Side-chain swaps in a minibinder against aspartate kinase

An arginine on a β-strand, followed along the chain by a cluster of acidic residues and neighboured by a helix, marks the site considered here on aspartate kinase from Gammaproteobacteria. The binder is a 91-residue miniprotein. All structures are computer models, and every effect on binding is predicted from them rather than measured.

Target sequence: MRSDIPVFVGSSKEPKAGGTLVCKTTENPPLFRALALRRRQTLLTLHSLNMLHSRGFLAEVFGILARHNISVDLITTSEVSVALTMDTTGSTSAGDTLLTQALLTELSSLCRVEVEEDLALVALIGNELSKACGVGKEVFGVLEPFNIRMICYGASSHNLCFLVPGADAEKVVQKLHHNLFE

Starting binder sequence: GHLLRARVYIYVEGELVSEVDVEVENERAFNRAVREAIKRVFREYLGVDINELIVIRYTENRKRIFEAIGDYLVAIRIDAETVTVRIYRRR

In silico complex, binder last:
């Protein structure tokens, strides 16, 4: 049964925008159902210049992003930083990067801006992952040899997402498939 | 063993003003060398002593960093063994 686990490879929320769907089995609803891989991801990290006024910082940042028509996929925050993921070129940019000079200049007036490219987002899709014990130990044990730039878990009861270097993407997917779906 | 190497290009208002090779033992030394190269350009080309910390961190990935330092915007790009620094006066 585990040999039937689908893998989806694509950008954004549109499977047809360069994605490949590998079908899942429905006869035996395992804890882990599928892997999805989305290449050419960009990580934008914004470091706050003033911790005492950080509450207004996010509102201003998202105001700027909205004016520049930036769609953000994953978000994680700390008291001093915001990390955001997005497709590097987006469907509306016709191959150009979404993070224009004008946008980056405006953001840099508020904070230090770091942009990392050539990343990949791997989504581990399951059944009720949020209700199962030991999921984290099992998954991160498999991922031990890889650099993980960002983790998103808990926003959906069914998904655990990782941001990894693009060069590692296929190895990560292969190792997850072998160890979790076999 | 593992030396980190890069050629650092520094532009002020679009003009190339410095070009140096960096070859160092580790990431901390890399960051320090690039930081000092930038400080030297500010001091020697712009006549400004930088007191602020110039934040740069070595990576094997492609990275861009944008910082406001005094009256200047400093844009740093790390791409393989090339570091490109562009300095512009802010409005």
């Amino acid at each position: 049964m585990r040999s039937d686990i689908p893998v989806f490879v694509g950008s954004s929320k549109e499977p047809k925008a360069g994605g490949t769907l590998v079908c899942k089995t429905t006869e035996n609803p395992p804890l882990f159902r599928a892997l999805a891989l989305r290449r050419r991801q960009t990580l934008l990290t914004l470091h706050s210049l003033n911790m005492l006024h950080s509450r207004g910082f996010l509102a201003e940042v998202f105001g700027i992003l909205a004016r520049h028509n930036i769609s953000v996929d994953l978000i994680t925050t700390s008291e001093v930083s915001v990390a955001l993921t997005m497709d590097t070129t987006g469907s509306t940019s016709a191959g150009d990067t979404l993070l224009t000079q004008a946008l980056l200049t405006e953001l840099s007036s508020l904070c230090r801006v770091e942009v990392e490219e050539d990343l990949a987002l791997v989504a581990l899709i399951g059944n009720e992952l949020s209700k199962a014990c030991g999921v984290g130990k099992e998954v991160f044990g498999v991922l031990e040899p890889f650099n993980i730039r960002m983790i998103c878990y808990g926003a959906s009861s069914h998904n655990l997402c990782f941001l990894v270097p693009g060069a590692d993407a296929e190895k990560v997917v292969q190792k997850l498939h072998h160890n979790l779906f076999e | 063993g593992h030396l980190l190497r890069a050629r650092v290009y520094i532009y002020v208002e679009g003009e190339l003003v410095s070009e140096v090779d960096v070859e160092v033992e580790n990431e901390r030394a890399f960051n320090r060398a690039v930081r000092e190269a930038i400080k030297r350009v500010f001091r020697e080309y712009l006549g400004v002593d930088i007191n602020e910390l110039i934040v740069i961190r070595y990576t094997e990935n492609r990275k861009r960093i944008f910082e406001a330092i005094g009256d200047y915007l400093v844009a740093i790009r790390i791409d393989a063994e090339t570091v490109t620094v562009r300095i512009y006066r802010r409005r």

That arginine is target Arg112, and binder Val55, Ile65 and Glu67 initially rest against it. The binder's third strand pairs with the target strand through backbone hydrogen bonds, from binder Phe66 to target Val113 and from binder Arg64 to target Val115. Binder Arg62, in the preceding loop, extends the pairing to target Glu117. Each mutant is compared with the parent, the best design up to that point, and all swaps are in the binder.

1. Ala75Phe is expected to reduce affinity. Ala75, on the binder's fourth strand, has no steady contact with the target, and with phenylalanine there the complex cannot be modelled reliably. The larger side chain may be hard to accommodate, but the contacts offer no explanation. The starting design remains the parent.

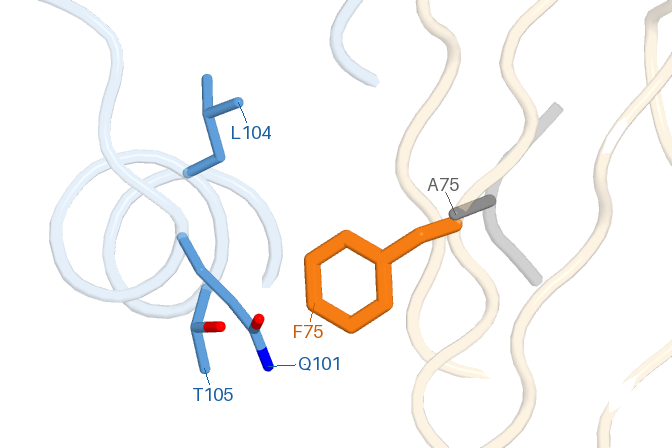
Ala75Phe is shown with target Gln101, Leu104 and Thr105, with the old side chain in gray, the new one in orange and target residues in blue. Throughout, dashed lines are the polar contacts of just the one model drawn; the text follows the consensus of the predictions, so the two can differ.

2. Ile54Gly is expected to enhance affinity greatly. In this loop, isoleucine makes no lasting target contact and glycine only grazes target Arg112, so the main changes lie elsewhere. Binder Val55 trades its packing against Arg112 for a hydrogen bond from its backbone, and salt bridges form from binder Glu67 to Arg112 and from binder Lys63 to target Glu114. Glycine's conformational freedom plausibly lets the loop settle around the arginine. This mutant becomes the parent.

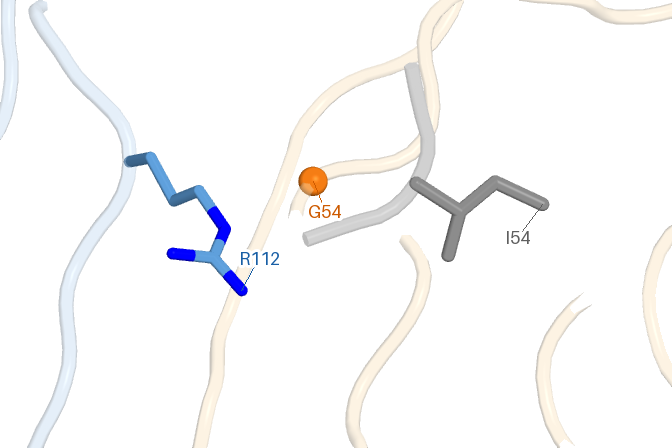
Ile54Gly is shown beside target Arg112, with the old binder superimposed on the new pose.

3. Arg62His leaves predicted affinity about the same, and the parent is kept. Arginine makes a backbone hydrogen bond and a salt bridge with target Glu117, whereas histidine only brushes target Val115, Glu116 and Glu117. Binder Asn61 loses its hold on Glu116 as Lys63 comes to lie against it, and binder Arg64 loses its packing with Val115. This end of the interface appears to tolerate some rearrangement.

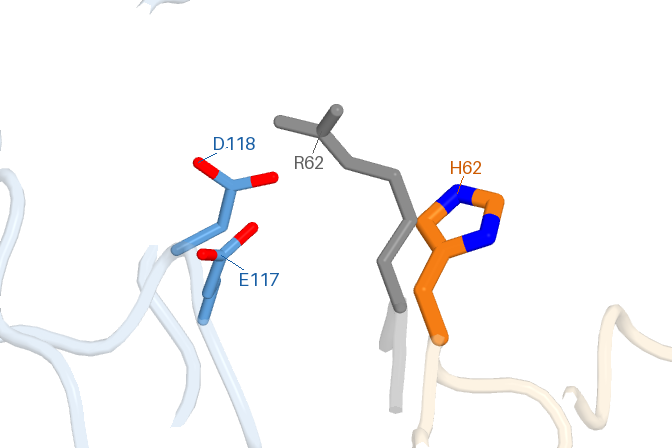
Arg62His is shown with target Glu117 and Asp118.

4. A large reduction in affinity is expected from Ile65Lys/Leu73Ala, which is set aside. In the parent, Ile65 lies against target Arg112 and Glu114, while Leu73 on the fourth strand skims Thr105 and Ser108 of the target helix. The mutant has no dependable bound model. A positive charge beside Arg112 could be unfavorable, as could the loss of leucine's bulk, but the two effects cannot be separated.

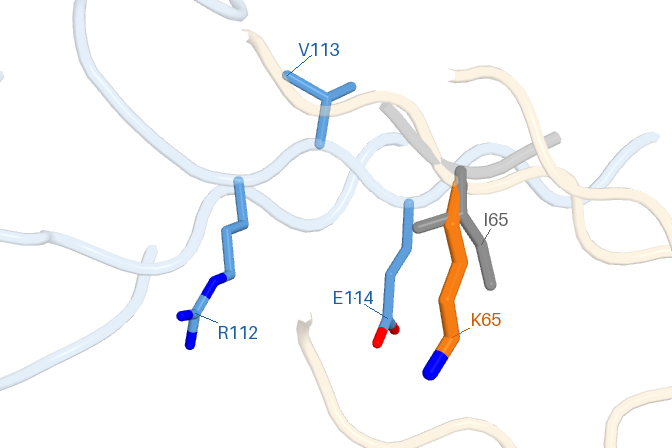
Ile65Lys is shown with target Arg112, Val113 and Glu114.

5. Ile56Glu/Arg64Met is expected to reduce affinity sharply and is not retained. Loop residue Ile56 has only glancing contact with target Arg112. Arg64 pairs with and leans on target Val115 and forms a salt bridge with target Glu117, which neutral methionine cannot do. The mutant's placement on the target is uncertain, and either swap could be responsible.

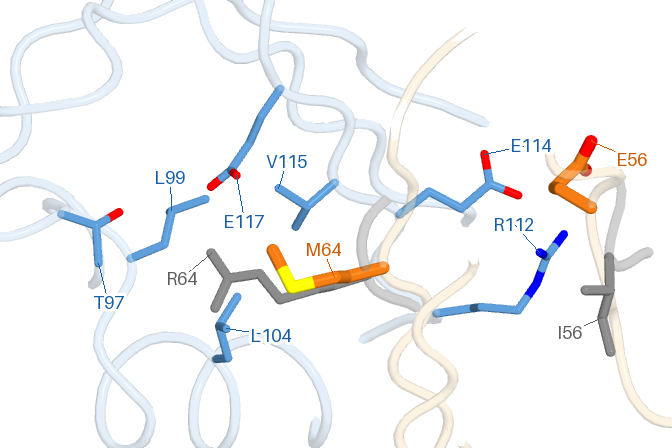
Arg64Met and Ile56Glu are shown with target residues including Arg112, Val115 and Glu117.

6. With Leu73Tyr, little change in affinity is expected. Tyrosine sits against target Thr105, which leucine hardly reaches, but packing is lost between binder Arg64 and target Val115 and between binder Phe66 and target Val113. The gain at the helix may be offset by these losses along the strand. The parent keeps Leu73.

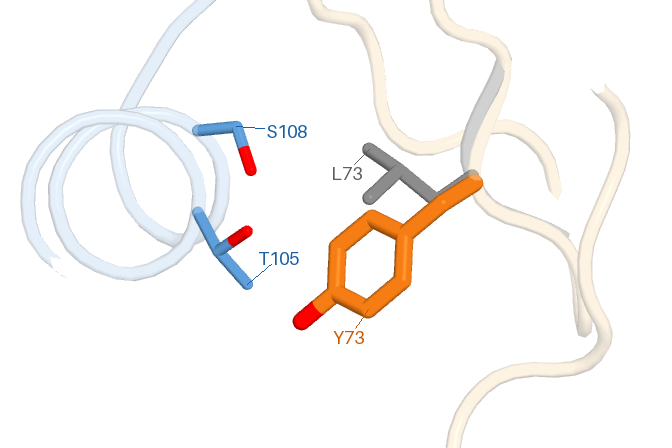
Leu73Tyr is shown with target Thr105 and Ser108.

7. Asn61Asp/Glu67Gln lowers predicted affinity and is dropped. Loop residue Asn61 lies against target Glu116 and hydrogen bonds to it, whereas aspartate keeps no steady contact, perhaps because this acidic patch repels it. Gln67 still meets target Arg112 and also reaches target Leu49, but lacks the charge for a salt bridge. Binder Arg62 loses its backbone bond to target Glu117, and new packing by binder Lys63 and Phe66 apparently does not compensate. Each swap removes a polar interaction, so both may contribute.

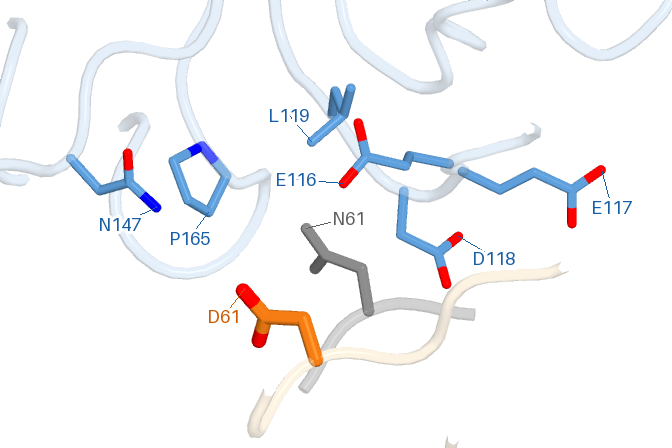
Asn61Asp is shown with target residues including Glu116, Glu117 and Asp118.

8. Arg62Lys is expected to leave affinity essentially unchanged. Lysine preserves the charge but gives up the backbone bond and salt bridge to target Glu117, making only faint contact along target Val115 to Asp118. As with histidine, those interactions seem dispensable in this parent, which stays as it is.

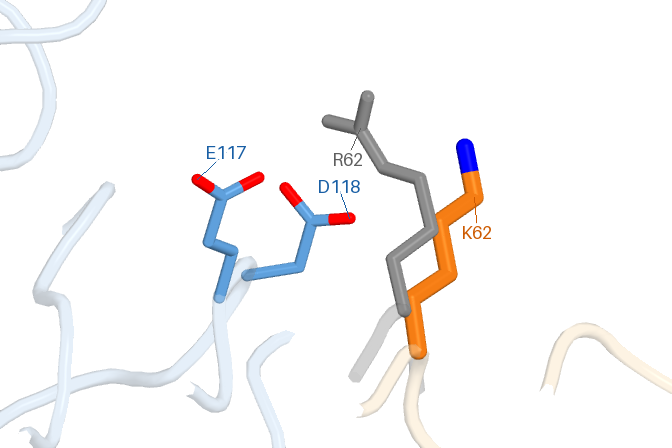
Arg62Lys is shown with target Glu117 and Asp118.

9. For Ile65Glu, predicted affinity falls steeply. Isoleucine spans target Arg112 and Glu114, and its replacement leaves no trustworthy bound arrangement. Although a carboxylate might seem a good partner for the arginine, it would also sit near Glu114. The position probably needs to cover the aliphatic stems of both side chains, a task suited to a nonpolar residue. Ile65 is retained.

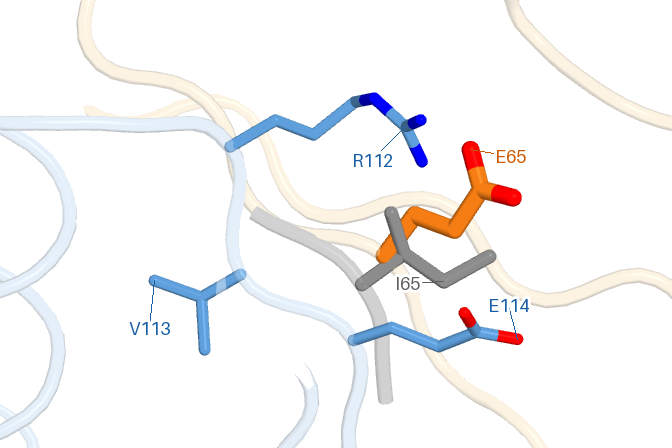
Ile65Glu is shown with target Arg112, Val113 and Glu114.

10. Val55Glu/Ala68Leu is expected to enhance affinity. Glu55 keeps the backbone hydrogen bond that valine makes to target Arg112, without adding a salt bridge. On the third strand, Ala68 scarcely reaches target Ser108, while the longer leucine settles against Ser108 and Ser109 of the helix. Binder Arg64 loses its packing with target Val115. Better coverage of the helix and extra negative charge near Arg112 are both plausible contributors, and neither is tested alone. Both swaps pass into the new parent.

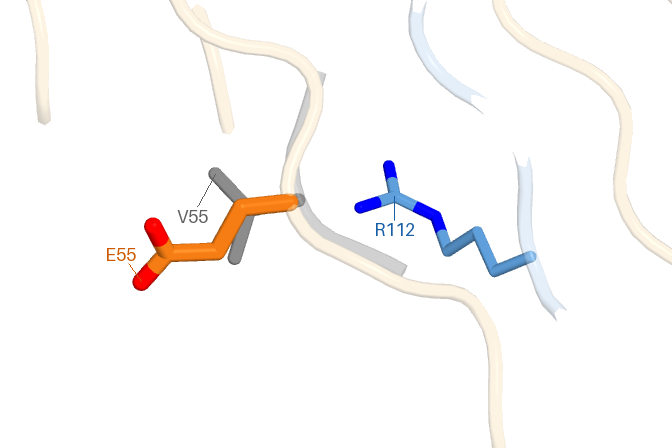
Val55Glu is shown beside target Arg112.

11. Phe66Val raises predicted affinity and is carried forward. Valine preserves the backbone bond to target Val113 and the contact with target Leu104, and its side chain meets target Ser108 in place of Val113. Binder Arg64 now also lies against Leu104 and hydrogen bonds to the backbone of target Leu99. Removing the ring may make room for this arginine, and β-branched valine is generally well suited to a strand.

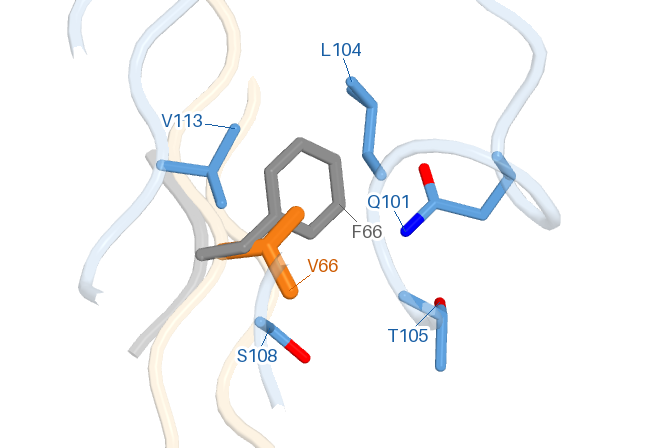
Phe66Val is shown with target Gln101, Leu104, Thr105, Ser108 and Val113.

12. Ile56Arg is expected to reduce affinity severely, so the parent stands. Isoleucine only grazes target Arg112, yet the mutant cannot be placed on the target with confidence. So slight a contact does not account for the loss. Repulsion between the two arginines or disturbance of the binder's loop might.

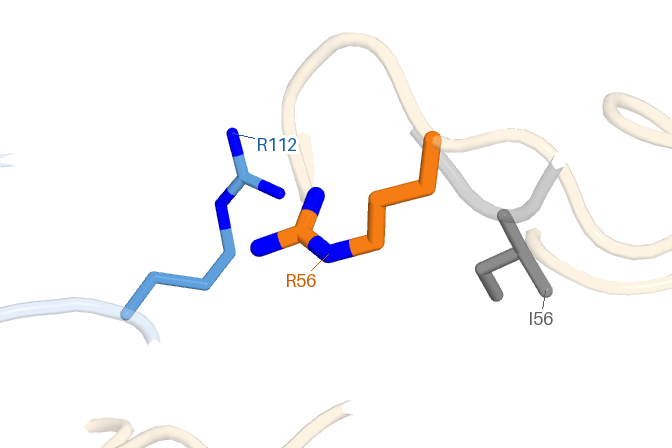
Ile56Arg is shown beside target Arg112.

13. Much weaker binding is predicted for Ile65Trp, which is discarded. The fit of isoleucine against target Arg112 and Glu114 gives way to an uncertain complex. Taken with the glutamate and lysine mutants, this suggests that hydrophobicity alone is insufficient and that a compact, strand-favoring shape also matters.

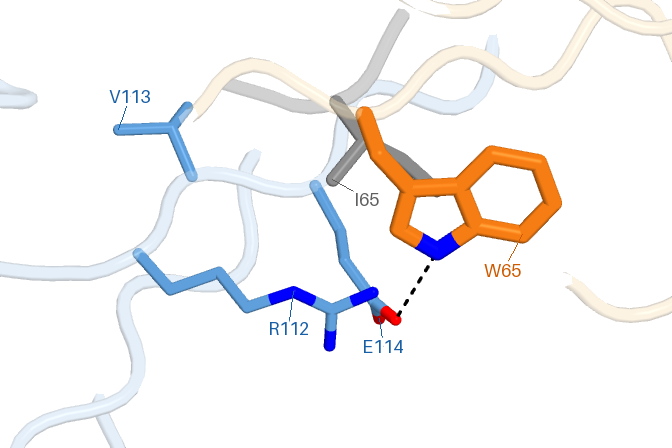
Ile65Trp is shown with target Arg112, Val113 and Glu114.

14. Glu55Asp/Arg62Leu is expected to reduce affinity and is not adopted. Asp55 maintains the backbone bond to target Arg112. Leu62 maintains the backbone bond and packing with target Glu117, but forfeits the salt bridges that arginine makes in this parent to target Glu117 and Asp118. The lost charge could matter, although mostly neutral histidine is tolerated in an earlier parent, and the shorter side chain at position 55 may share responsibility.

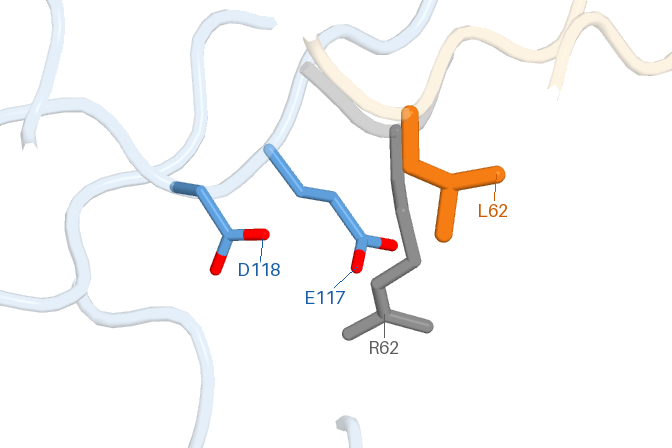
Arg62Leu is shown with target Glu117 and Asp118.

15. Arg62Lys/Glu67Gly brings a large drop in expected affinity, and the parent is unchanged. Lys62 keeps only the backbone bond to target Glu117, and Gly67 loses both the packing and the salt bridge with target Arg112. Because Arg62Lys alone is neutral in mutant 8, suspicion falls on the glycine, which also tends to destabilize strands. The parents differ, however, so the attribution is tentative.

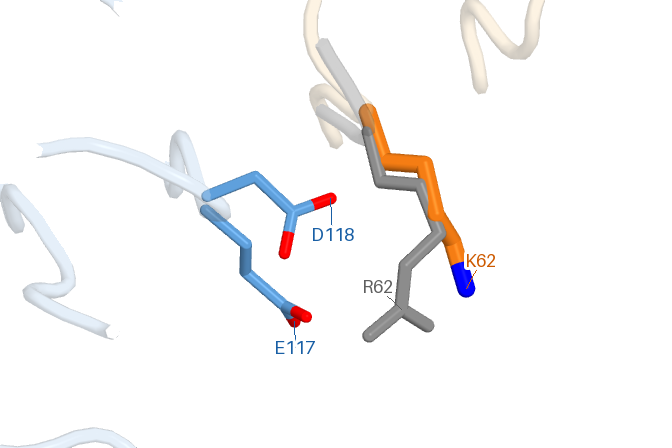
Arg62Lys is shown near target Glu117 and Asp118.

16. Glu67Ile is expected to reduce affinity greatly. Isoleucine still rests against target Arg112 but cannot pair with its charge. Binder Leu53 gains a backbone hydrogen bond to Arg112, while binder Arg62 loses its salt bridge to target Asp118. Since isoleucine suits a strand and preserves packing, the missing carboxylate is the likeliest cause, consistent with the mutants carrying glutamine or glycine here. Glu67 stays.

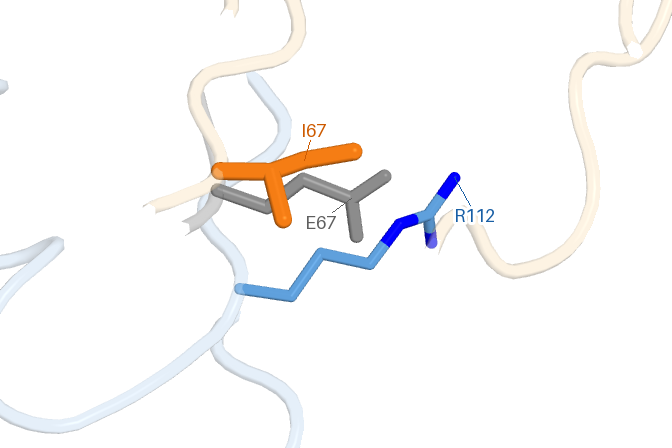
Glu67Ile is shown beside target Arg112.

17. With Arg64Trp, predicted affinity is far lower, and the swap is rejected. Tryptophan keeps the backbone bond to target Val115 and lies against Val115 and Glu117. It loses arginine's salt bridge to Glu117, hydrogen bond to target Leu99 and contact with target Leu104. Binder Lys63 gains packing and a salt bridge with target Glu114, but binder Leu68 loses its contact with target Ser108. Aromatic bulk appears to be a poor substitute for arginine's reach and charge.

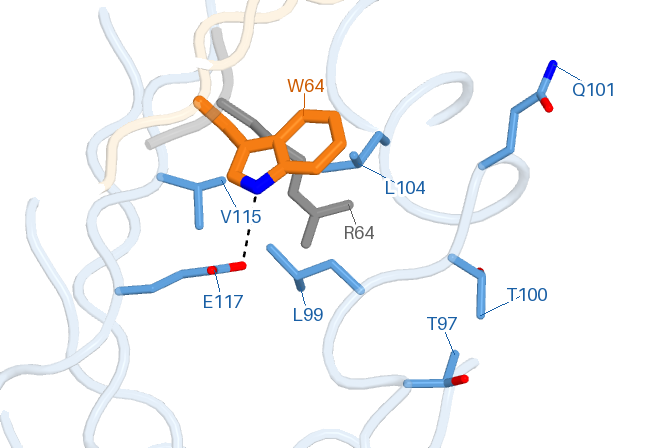
Arg64Trp is shown with target residues including Leu99, Leu104, Val115 and Glu117.

The best design overall is mutant 11, which carries Ile54Gly/Val55Glu/Phe66Val/Ala68Leu. Its interface is modelled with confidence, and its predicted affinity is far higher than that of the starting design.

Final binder sequence: GHLLRARVYIYVEGELVSEVDVEVENERAFNRAVREAIKRVFREYLGVDINELGEIRYTENRKRIVELIGDYLVAIRIDAETVTVRIYRRR

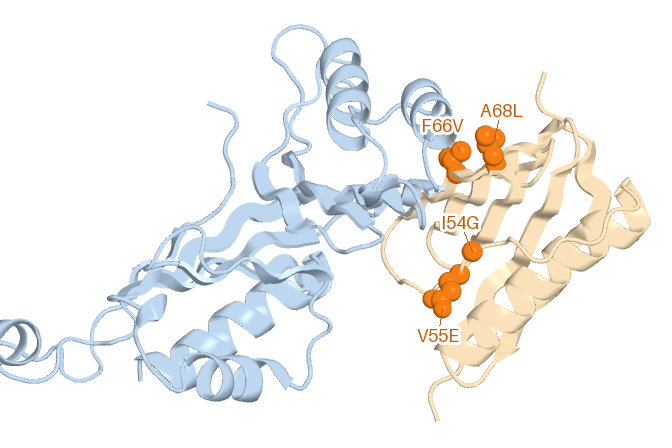
The whole final complex is shown with the target in pale blue, the binder in pale orange and the side chains that differ from the start as orange spheres.

For this target, the predictions favor a binder strand that pairs with the backbone of target Val113 and Val115 through positions 66 and 64, with side chains matched to each neighbouring surface. Around target Arg112, they favor compact, nonpolar Ile65, negatively charged Glu67, and a loop in which Gly54 appears to let the backbone of residue 55 accept a hydrogen bond. Toward Leu104 and Ser108 of the target helix, they favor valine over phenylalanine at binder position 66, and leucine at 68, although the latter is assessed only together with Glu55.

At the acidic end of the site, the favored design uses binder Arg64 to link target Glu117 with the backbone of target Leu99, while binder Thr59 and Asn61 hydrogen bond to target Glu116. Binder positions 62 and 73 seem more permissive, accepting histidine or lysine at the former and tyrosine at the latter without predicted benefit. The predictions disfavor charge or great bulk at binder position 65, loss of the acid at 67, tryptophan at 64, arginine at 56 and phenylalanine at 75. Paired swaps add a less certain caution against acidic residues at 56 and 61.